# An antibody Fv against a phage DUF2922 protein

A loop lysine was the most distinctive residue of this site, held between heavy-chain glutamates and a light-chain tryptophan. It belonged to the target, a DUF2922 domain-containing protein from unclassified Caudoviricetes. All structures and binding effects described here were computed, not measured at the bench.

Target: MAKRVTVDYKNGETRHFEAEETSDIENAVMGLCDTIMFPLTNGTMQVIYIPNTIGINFEPEEIEVYGDGETE

Starting Fv: VH: EVQLVESGGGLVQPGRSLRLSCTASGFIFSAHNMDWVRQAPGKGLEWVAEILGGTNGEHTEYAESVKGRFTISRDDSKSIVYLQMNSLRTEDTALYYCTRENYIKRNGRLLLMMDVWGKGTTVTVSS VL: DIQMTQSPSSVSASVGDRVTITCRASQSIRGYVNWYQQKPGKAPKLLIYKASNLYSGVPSRFSGSGSGTDFTLTISSLQPEDFASYFCQQLLKNPWTFGGGTKVEME

This is the structural model for those sequences.
């Protein structure tokens, strides 16, 4: 089942991916594997280097709403 | 038991150098990012430097206040992280903590935290 | 750099009191805030991660809340071991910055 993956990086960037599957992310072993690879719905493979991240979310992210009504 | 033990602090004059060590035990050291965080007397905490773990464990980041003067490094075979402090200034006077980054899996998320801290080693820079 | 403004700088309280500490970020940090407890002569100890998640082994009287720029640590019923200093930290981006701290003292 395709899922939206959100990756927050230490430099402040956020990227969103439409993943074909997320089983590798869900099974990642912290401290023993420093990369995760998963297929995107567009037919390419995405690689994430975990040590560069502050967070990886593979469930729908709740929208943070503050003040001016910005979303996403 | 997970432990971090800092050493190498002391009293030095401005312009001199000092090397701090942090010895880790109780976990797979090579797989973890490590940081130095300092606390000046009577002040809050200031992040100093980070060294990444894993296959790219030579990547580093520094606070602007120490860039070009401090170098973080690691020796994975000995489970030690170092902080080489050159051109020391009085404002570098602080208790220096070594800390471990970890990622927690929870409800479809991998989240970063600094979960283990050492007791710190004191650096005093005074003429 | 993201600045974290923590208030109050100190609070006097009694055992059983509800204590509330706030941090305000200079820009939205999307809940990437941790809270720490620090006793004199000791290292900081993680309490809360990602705004509201209780770290393993932390008593349930501690809770965190907030979003955007405004975040709160609450101790629902202060215990004798809770007299300490508390710090927030943003982890949205480097340099990771800390609040100035709040000292919780016995009244």
């Amino acid at each position: 089942m395709a899922k939206r993956v959100t990756v927050d990086y230490k430099n402040g960037e956020t990227r969103h991916f439409e993943a074909e599957e997320t089983s590798d992310i869900e099974n990642a072993v912290m401290g023993l594997c420093d990369t995760i690879m998963f297929p995107l719905t567009n037919g390419t493979m995405q690689v994430i280097y975990i040590p560069n991240t502050i967070g990886i979310n593979f469930e729908p992210e709740e929208i943070e709403v503050y003040g001016d009504g910005e979303t996403e | 038991e997970v432990q971090l033990v800092e050493s190498g602090g002391g009293l030095v004059q401005p312009g001199r150098s000092l090397r701090l060590s942090c010895t880790a035990s109780g976990f797979i050291f090579s797989a973890h990012n490590m940081d130095w965080v300092r606390q000046a007397p009577g002040k809050g905490l200031e992040w100093v430097a980070e060294i990444l773990g894993g296959t790219n464990g030579e990547h580093t980041e520094y606070a602007e206040s120490v860039k070009g003067r401090f170098t973080i490094s690691r020796d994975d075979s000995k489970s030690i992280v170092y902080l080489q402090m050159n051109s020391l200034r009085t404002e570098d006077t602080a208790l220096y903590y070594c800390t471990r980054e970890n990622y927690i899996k929870r409800n479809g998320r991998l989240l970063l935290m600094m979960d283990v801290w050492g007791k710190g080693t004191t650096v005093t820079v005074s003429s | 750099d993201i600045q974290m403004t923590q208030s109050p700088s100190s609070v006097s309280a009694s055992v059983g009191d509800r204590v509330t500490i706030t941090c305000r970020a200079s820009q939205s940090i999307r809940g990437y805030v941790n809270w720490y407890q620090q006793k004199p002569g000791k290292a900081p100890k993680l309490l809360i991660y990602k705004a509201s998640n209780l770290y393993s082994g932390v008593p349930s009287r501690f809770s965190g809340s907030g979003s955007g720029t405004d975040f709160t640590l609450t101790i629902s019923s202060l215990q004798p071991e809770d007299f300490a200093s508390y710090f927030c930290q943003q982890l949205l981006k480097n340099p990771w910055t800390f609040g100035g701290g709040t000292k919780v003292e016995m009244e």

Numbering is sequential along each chain. Antibody residues carry VH or VL, and unprefixed residues are the target's.

At the start, VH E50 and VH E101 formed salt bridges with that lysine, K10. CDR-H3 paired backbone to backbone with I54, I56 and F58, CDR-H2 met D34 and Y49, and CDR-L1 met D8. Each trial was built on the best design so far, the incumbent, and compared with it.

## Trial 1: VH Y103H+L110E

As a result of VH Y103H+L110E, predicted affinity fell sharply. VH Y103 had packed against M30, I50 and T53 while hydrogen-bonding to target backbone, and VH L110 had rested on M30 and I56. The variant could not be placed reliably, but a smaller ring and a carboxylate probably suited this hydrophobic patch poorly.

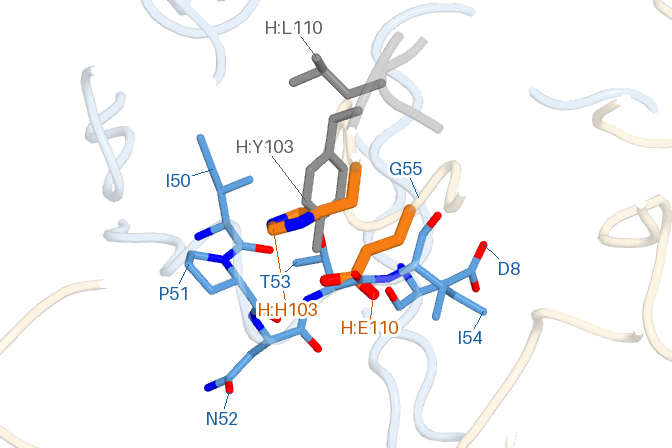
VH Y103H+L110E laid onto the incumbent's pose near I50, P51 and T53, with old side chains gray, new ones orange and target residues blue. These views use one predicted model apiece and draw its polar contacts as dashes; the text counts only contacts that most of the models share.

## Trial 2: VH E50D+N56H

In the presence of VH E50D+N56H, modelled binding appeared unaffected. The shorter aspartate kept the K10 salt bridge but lost the packing, while VH L52 gained contact with that lysine. VH H56 still lay against Y49, without the earlier backbone hydrogen bond. The starting design remained the incumbent.

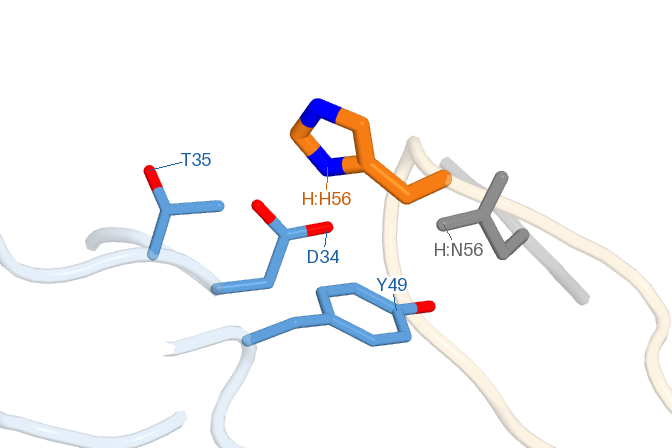
VH N56H beside D34, T35 and Y49.

## Trial 3: VH L110Y + VL L92T

For VH L110Y + VL L92T, the computed verdict was neutral, and neither was kept. The tyrosine held on to I56 and traded M30 for packing and a hydrogen bond at I25, perhaps offsetting the lost backbone bond between VH G108 and F58. VL position 92 only grazed the target either way.

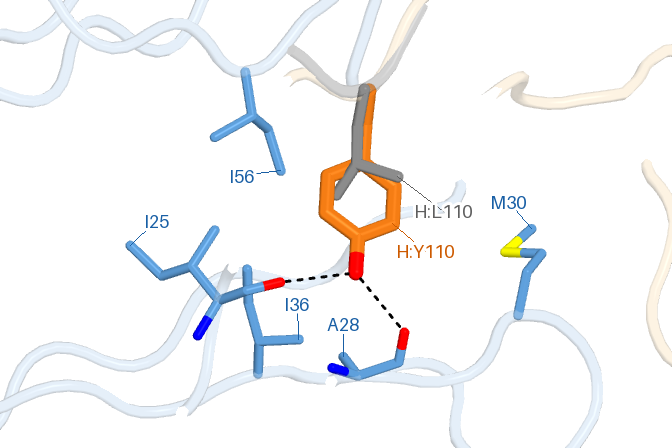
VH L110Y among I25, M30 and I56.

## Trial 4: VH G108Y + VL Y32F

With VH G108Y + VL Y32F, predicted affinity rose greatly, making this the incumbent. Glycine had offered F58 only a backbone hydrogen bond; tyrosine kept it and spread across F58, E59 and P60. VL F32 still packed against D8 and I54 but lacked the hydroxyl that had bonded to D8. Nearby, VH K105 gained a hydrogen bond to the I25 backbone, and VH R109 lost its bond to N57. The added aromatic surface seemed the likeliest cause, although neither mutation was tested alone.

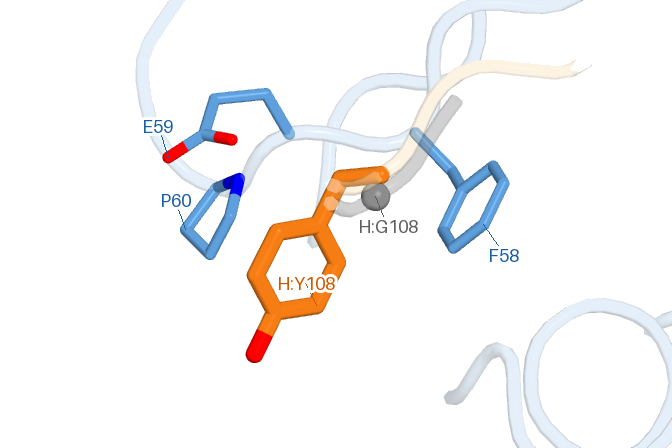
VH G108Y beside F58, E59 and P60.

## Trial 5: VH G57N+L110W

With VH G57N+L110W present, modelled binding appeared diminished. VH G57 had bonded to Y49 through its backbone, whereas asparagine made no lasting contact. The tryptophan added A28 and F58 to the leucine's partners, but VH K105 lost its I25 bond. Crowding in CDR-H3 or lost flexibility in CDR-H2 may have outweighed the extra packing.

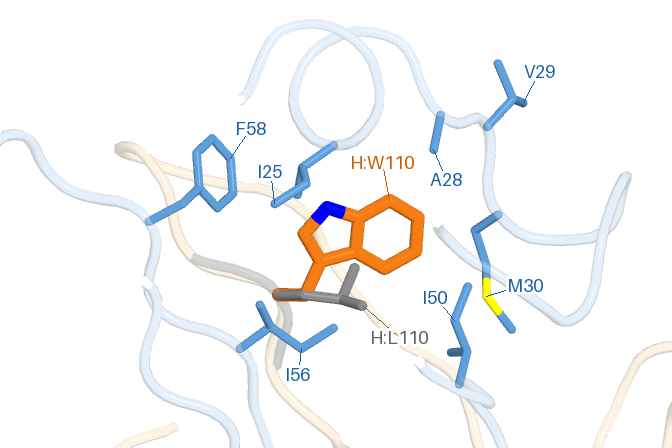
VH L110W among A28, M30, I50, I56 and F58.

## Trial 6: VH Y103M + VL F32I

For VH Y103M + VL F32I, the predicted verdict was unfavorable. Methionine packed against M30, I50 and T53 but could not replace the tyrosine's hydrogen bonds to the backbone of I50, P51 and T53. VL I32 kept I54 and lost D8, and the backbone bond from VL N94 to K10 went too. Either missing ring could have mattered.

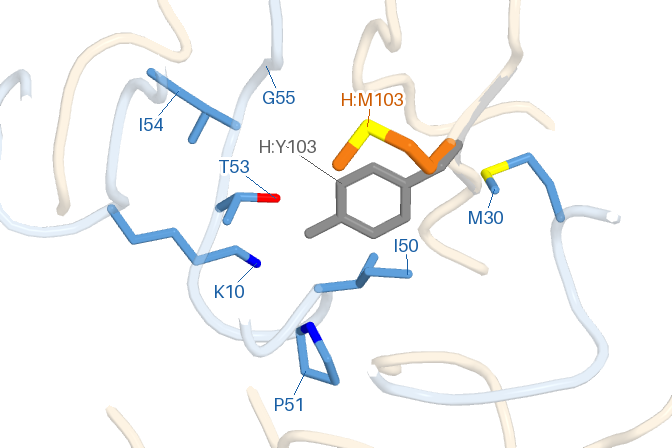
VH Y103M near M30, I50, P51 and T53.

## Trial 7: VH Y103I+L112I

As a result of VH Y103I+L112I, computed affinity dropped steeply. VH I103 reached only M30, with none of the tyrosine's hydrogen bonds. VH I112 still touched I54 but no longer paired with its backbone, and CDR-H2 loosened at D34 and Y49. Hydrophobic contact alone apparently could not keep the loop seated.

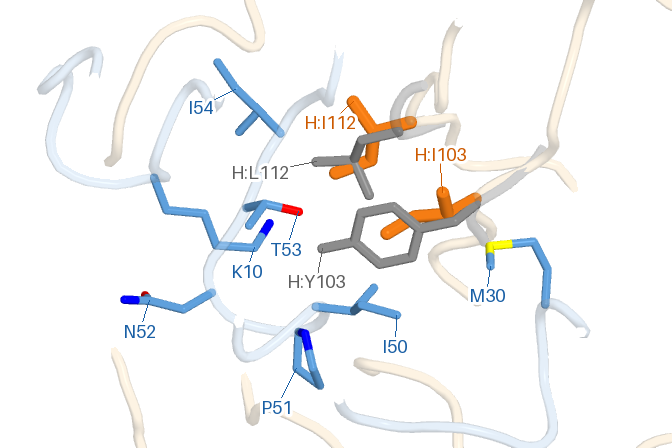
VH Y103I+L112I near M30, I50, T53 and I54.

## Trial 8: VH N56G + VL R30E

In the presence of VH N56G + VL R30E, predicted binding appeared greatly diminished. VH N56 had leaned on Y49, and VL R30 had formed a salt bridge with D8. No trustworthy pose emerged, so repulsion between the new glutamate and D8 remained an inference, as did any cost of the glycine.

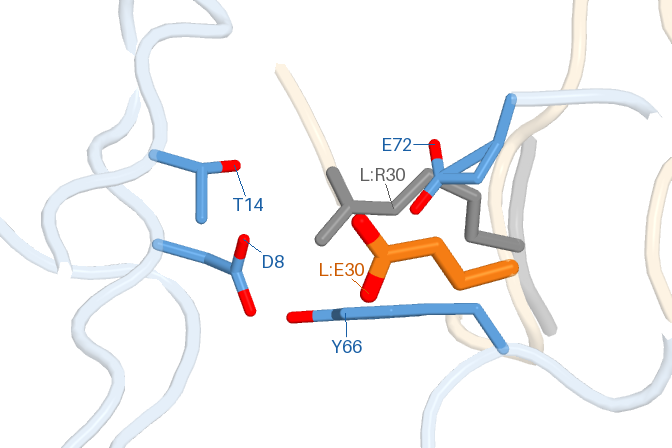
VL R30E laid onto the incumbent's pose near D8 and T14.

## Trial 9: VH Y108L + VL N94Y

The modelled verdict on VH Y108L + VL N94Y was unfavorable. Leucine kept F58 and E59 but touched E26 instead of P60, and VH K105 lost its bonds to the I25 and A28 backbone. VL Y94 added packing against K10, which suggested that the cost lay in CDR-H3.

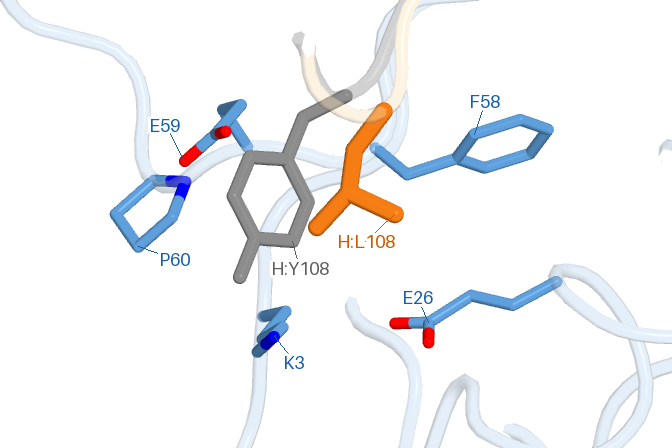
VH Y108L among E26, F58, E59 and P60.

## Trial 10: VH Y108K + VL S28Q

With VH Y108K + VL S28Q, predicted affinity decreased. The lysine gained a salt bridge to E26 but gave up P60, and VH K105 again let go of I25. VL position 28 made no stable contact either way, so the lost ring was the likelier cause.

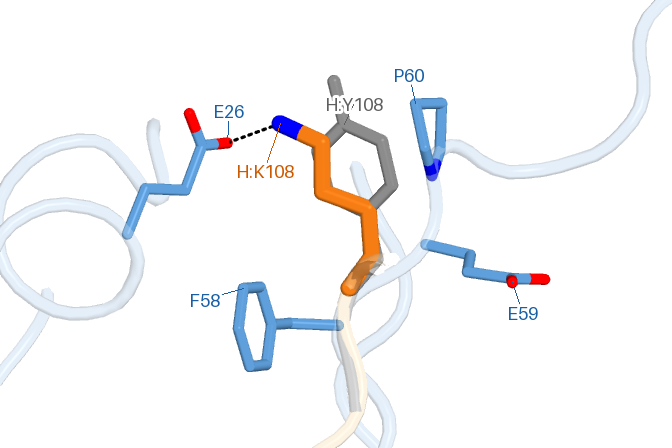
VH Y108K beside E26, F58, E59 and P60.

## Trial 11: VH Y108M + VL R30H

With VH Y108M + VL R30H in place, computed binding looked much weaker. Methionine lay against E26 and F58, leaving E59 and P60, and VH K105 lost its bonds to I25 and A28. Histidine, shorter than arginine and mostly uncharged, lost the D8 salt bridge. These losses probably compounded.

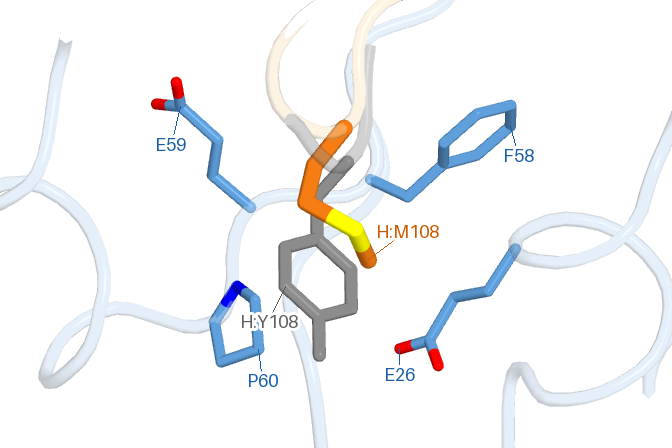
VH Y108M near E26, F58, E59 and P60.

## Trial 12: VH K105Y+R109Q

For VH K105Y+R109Q, the predicted verdict was neutral, and the incumbent stayed. VH Y105 exchanged the lysine's hydrogen bonds to the I25, E26 and A28 backbone for packing against E26 and F58, while VH Q109 settled against N57. VH Y108 lost E59 and VH L110 lost M30. Gains and losses seemed to balance, so the lysine's bonds looked replaceable.

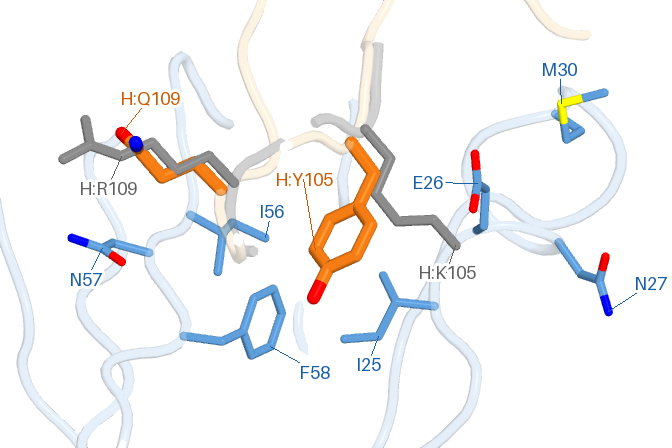
VH K105Y+R109Q near I25, E26, N57 and F58.

## Trial 13: VH N107K+Y108V

As a result of VH N107K+Y108V, modelled affinity fell sharply. VH N107 had only brushed E59, and lysine found no steady partner. Valine kept F58 and E59 but missed P60, while VH K105 and VH L110 also shed contacts. A small, branched side chain may have supported the loop poorly.

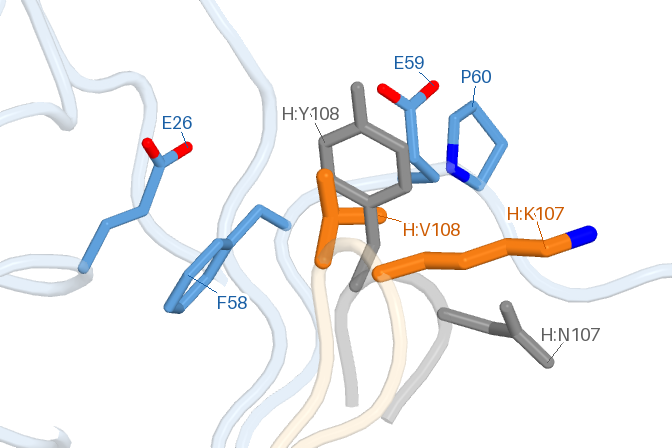
VH N107K+Y108V beside E26, F58, E59 and P60.

## Trial 14: VL F32Y+N94L

In the presence of VL F32Y+N94L, predicted binding appeared enhanced, and both were carried forward. The restored tyrosine again hydrogen-bonded to D8. Leucine kept the backbone bond to K10 and added packing, plausibly along the lysine's aliphatic stem, and VL W96 gained contact with I54. Either mutation, or both, could have supplied the gain.

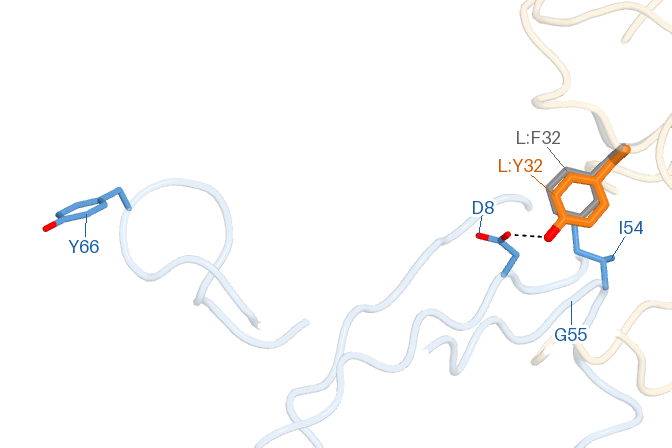
VL F32Y near D8, I54 and G55.

## Trial 15: VH L110V + VL K93Q

The computed verdict on VH L110V + VL K93Q was strongly unfavorable. Valine preserved the I56 contacts but fell short of M30 and I50, probably leaving that patch underfilled. VL Q93 only skimmed G12, where lysine had packed, and VH K105 lost its bonds to E26 and A28.

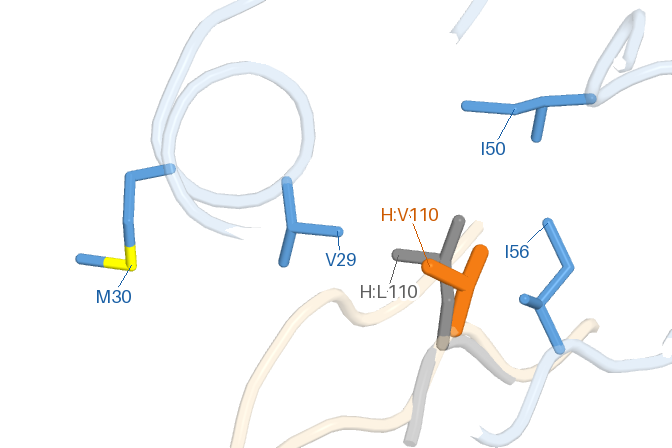
VH L110V among V29, M30, I50 and I56.

## Trial 16: VH R109Q+M113V

With VH R109Q+M113V, predicted affinity increased, giving a new incumbent. Arginine had packed against N57, whereas glutamine merely grazed it, and VH position 113 had no steady target contact before or after. VL Y32 gained G55 while VH L110 lost I50. These contacts did not explain the improvement.

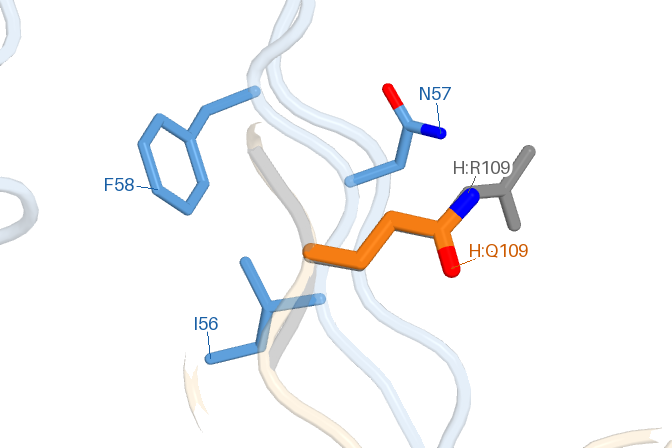
VH R109Q beside I56, N57 and F58.

## Trial 17: VH E101L+K105F

With VH E101L+K105F present, modelled binding appeared greatly diminished. Leucine removed a salt bridge to K10, and VH E50 stopped packing there. Phenylalanine replaced the hydrogen bonds of VH K105 with contact at V29, keeping F58. Since an aromatic had been tolerated at that position in trial 12, the lost charge at VH position 101 was the stronger suspect.

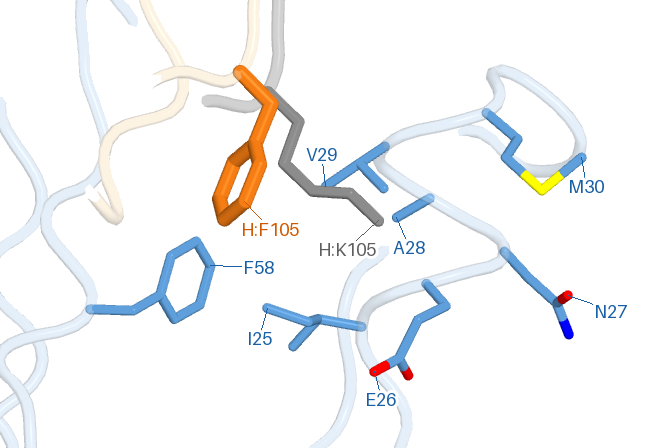
VH K105F near I25, E26, V29 and F58.

## Trial 18: VH N56S + VL L91V

For VH N56S + VL L91V, the predicted verdict was neutral, and neither was kept. Serine stayed against Y49 without the backbone hydrogen bond, much as histidine had in trial 2. VL position 91 remained at the fringe of I54, with little contact to lose.

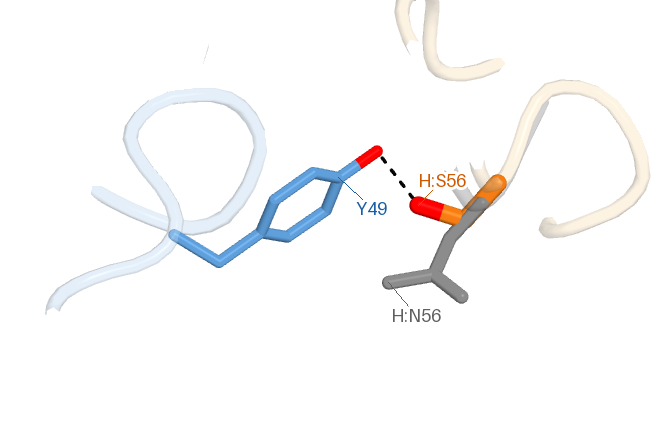
VH N56S beside Y49.

## The final design: VH G108Y+R109Q+M113V + VL N94L

The best design came from trial 16. It had a confidently modelled interface and was predicted to bind far better than the start.

Final Fv: VH: EVQLVESGGGLVQPGRSLRLSCTASGFIFSAHNMDWVRQAPGKGLEWVAEILGGTNGEHTEYAESVKGRFTISRDDSKSIVYLQMNSLRTEDTALYYCTRENYIKRNYQLLLVMDVWGKGTTVTVSS VL: DIQMTQSPSSVSASVGDRVTITCRASQSIRGYVNWYQQKPGKAPKLLIYKASNLYSGVPSRFSGSGSGTDFTLTISSLQPEDFASYFCQQLLKLPWTFGGGTKVEME

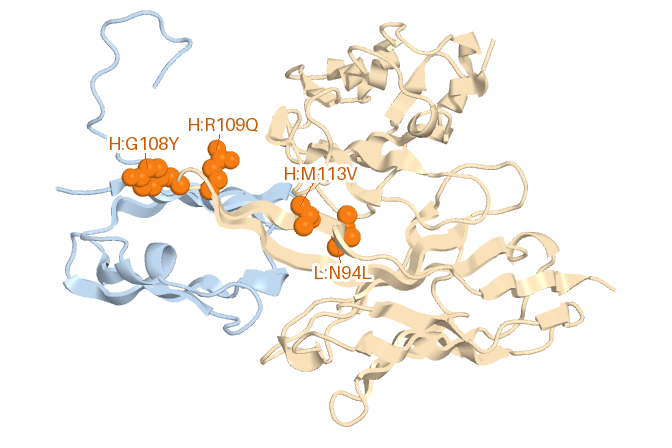
The final complex, with the target pale blue, the Fv pale orange and side chains that differ from the start as orange spheres.

## What this target wants

Because mutations came in pairs, preferences at single positions were inferred. The predictions favored a CDR-H3 paired with the backbone of I54, I56 and F58, with leucine retained at VH position 112. They favored tyrosine at VH position 103, for packing and hydrogen bonds around I50 to T53, and at VH position 108, where no other residue tried reached P60. VH position 110 suited a sizeable hydrophobic side chain, with leucine retained and tyrosine tolerated.

Around K10, the predictions favored acids at VH positions 50 and 101, with nonpolar packing from VL L94 and VL W96. At D8 they favored VL R30 and an aromatic at VL position 32. VH positions 56, 105 and 109 allowed some variety.

They argued against removing either CDR-H3 contact tyrosine, placing glutamate, valine or tryptophan at VH position 110, and giving up the charge of VH E101 or VL R30.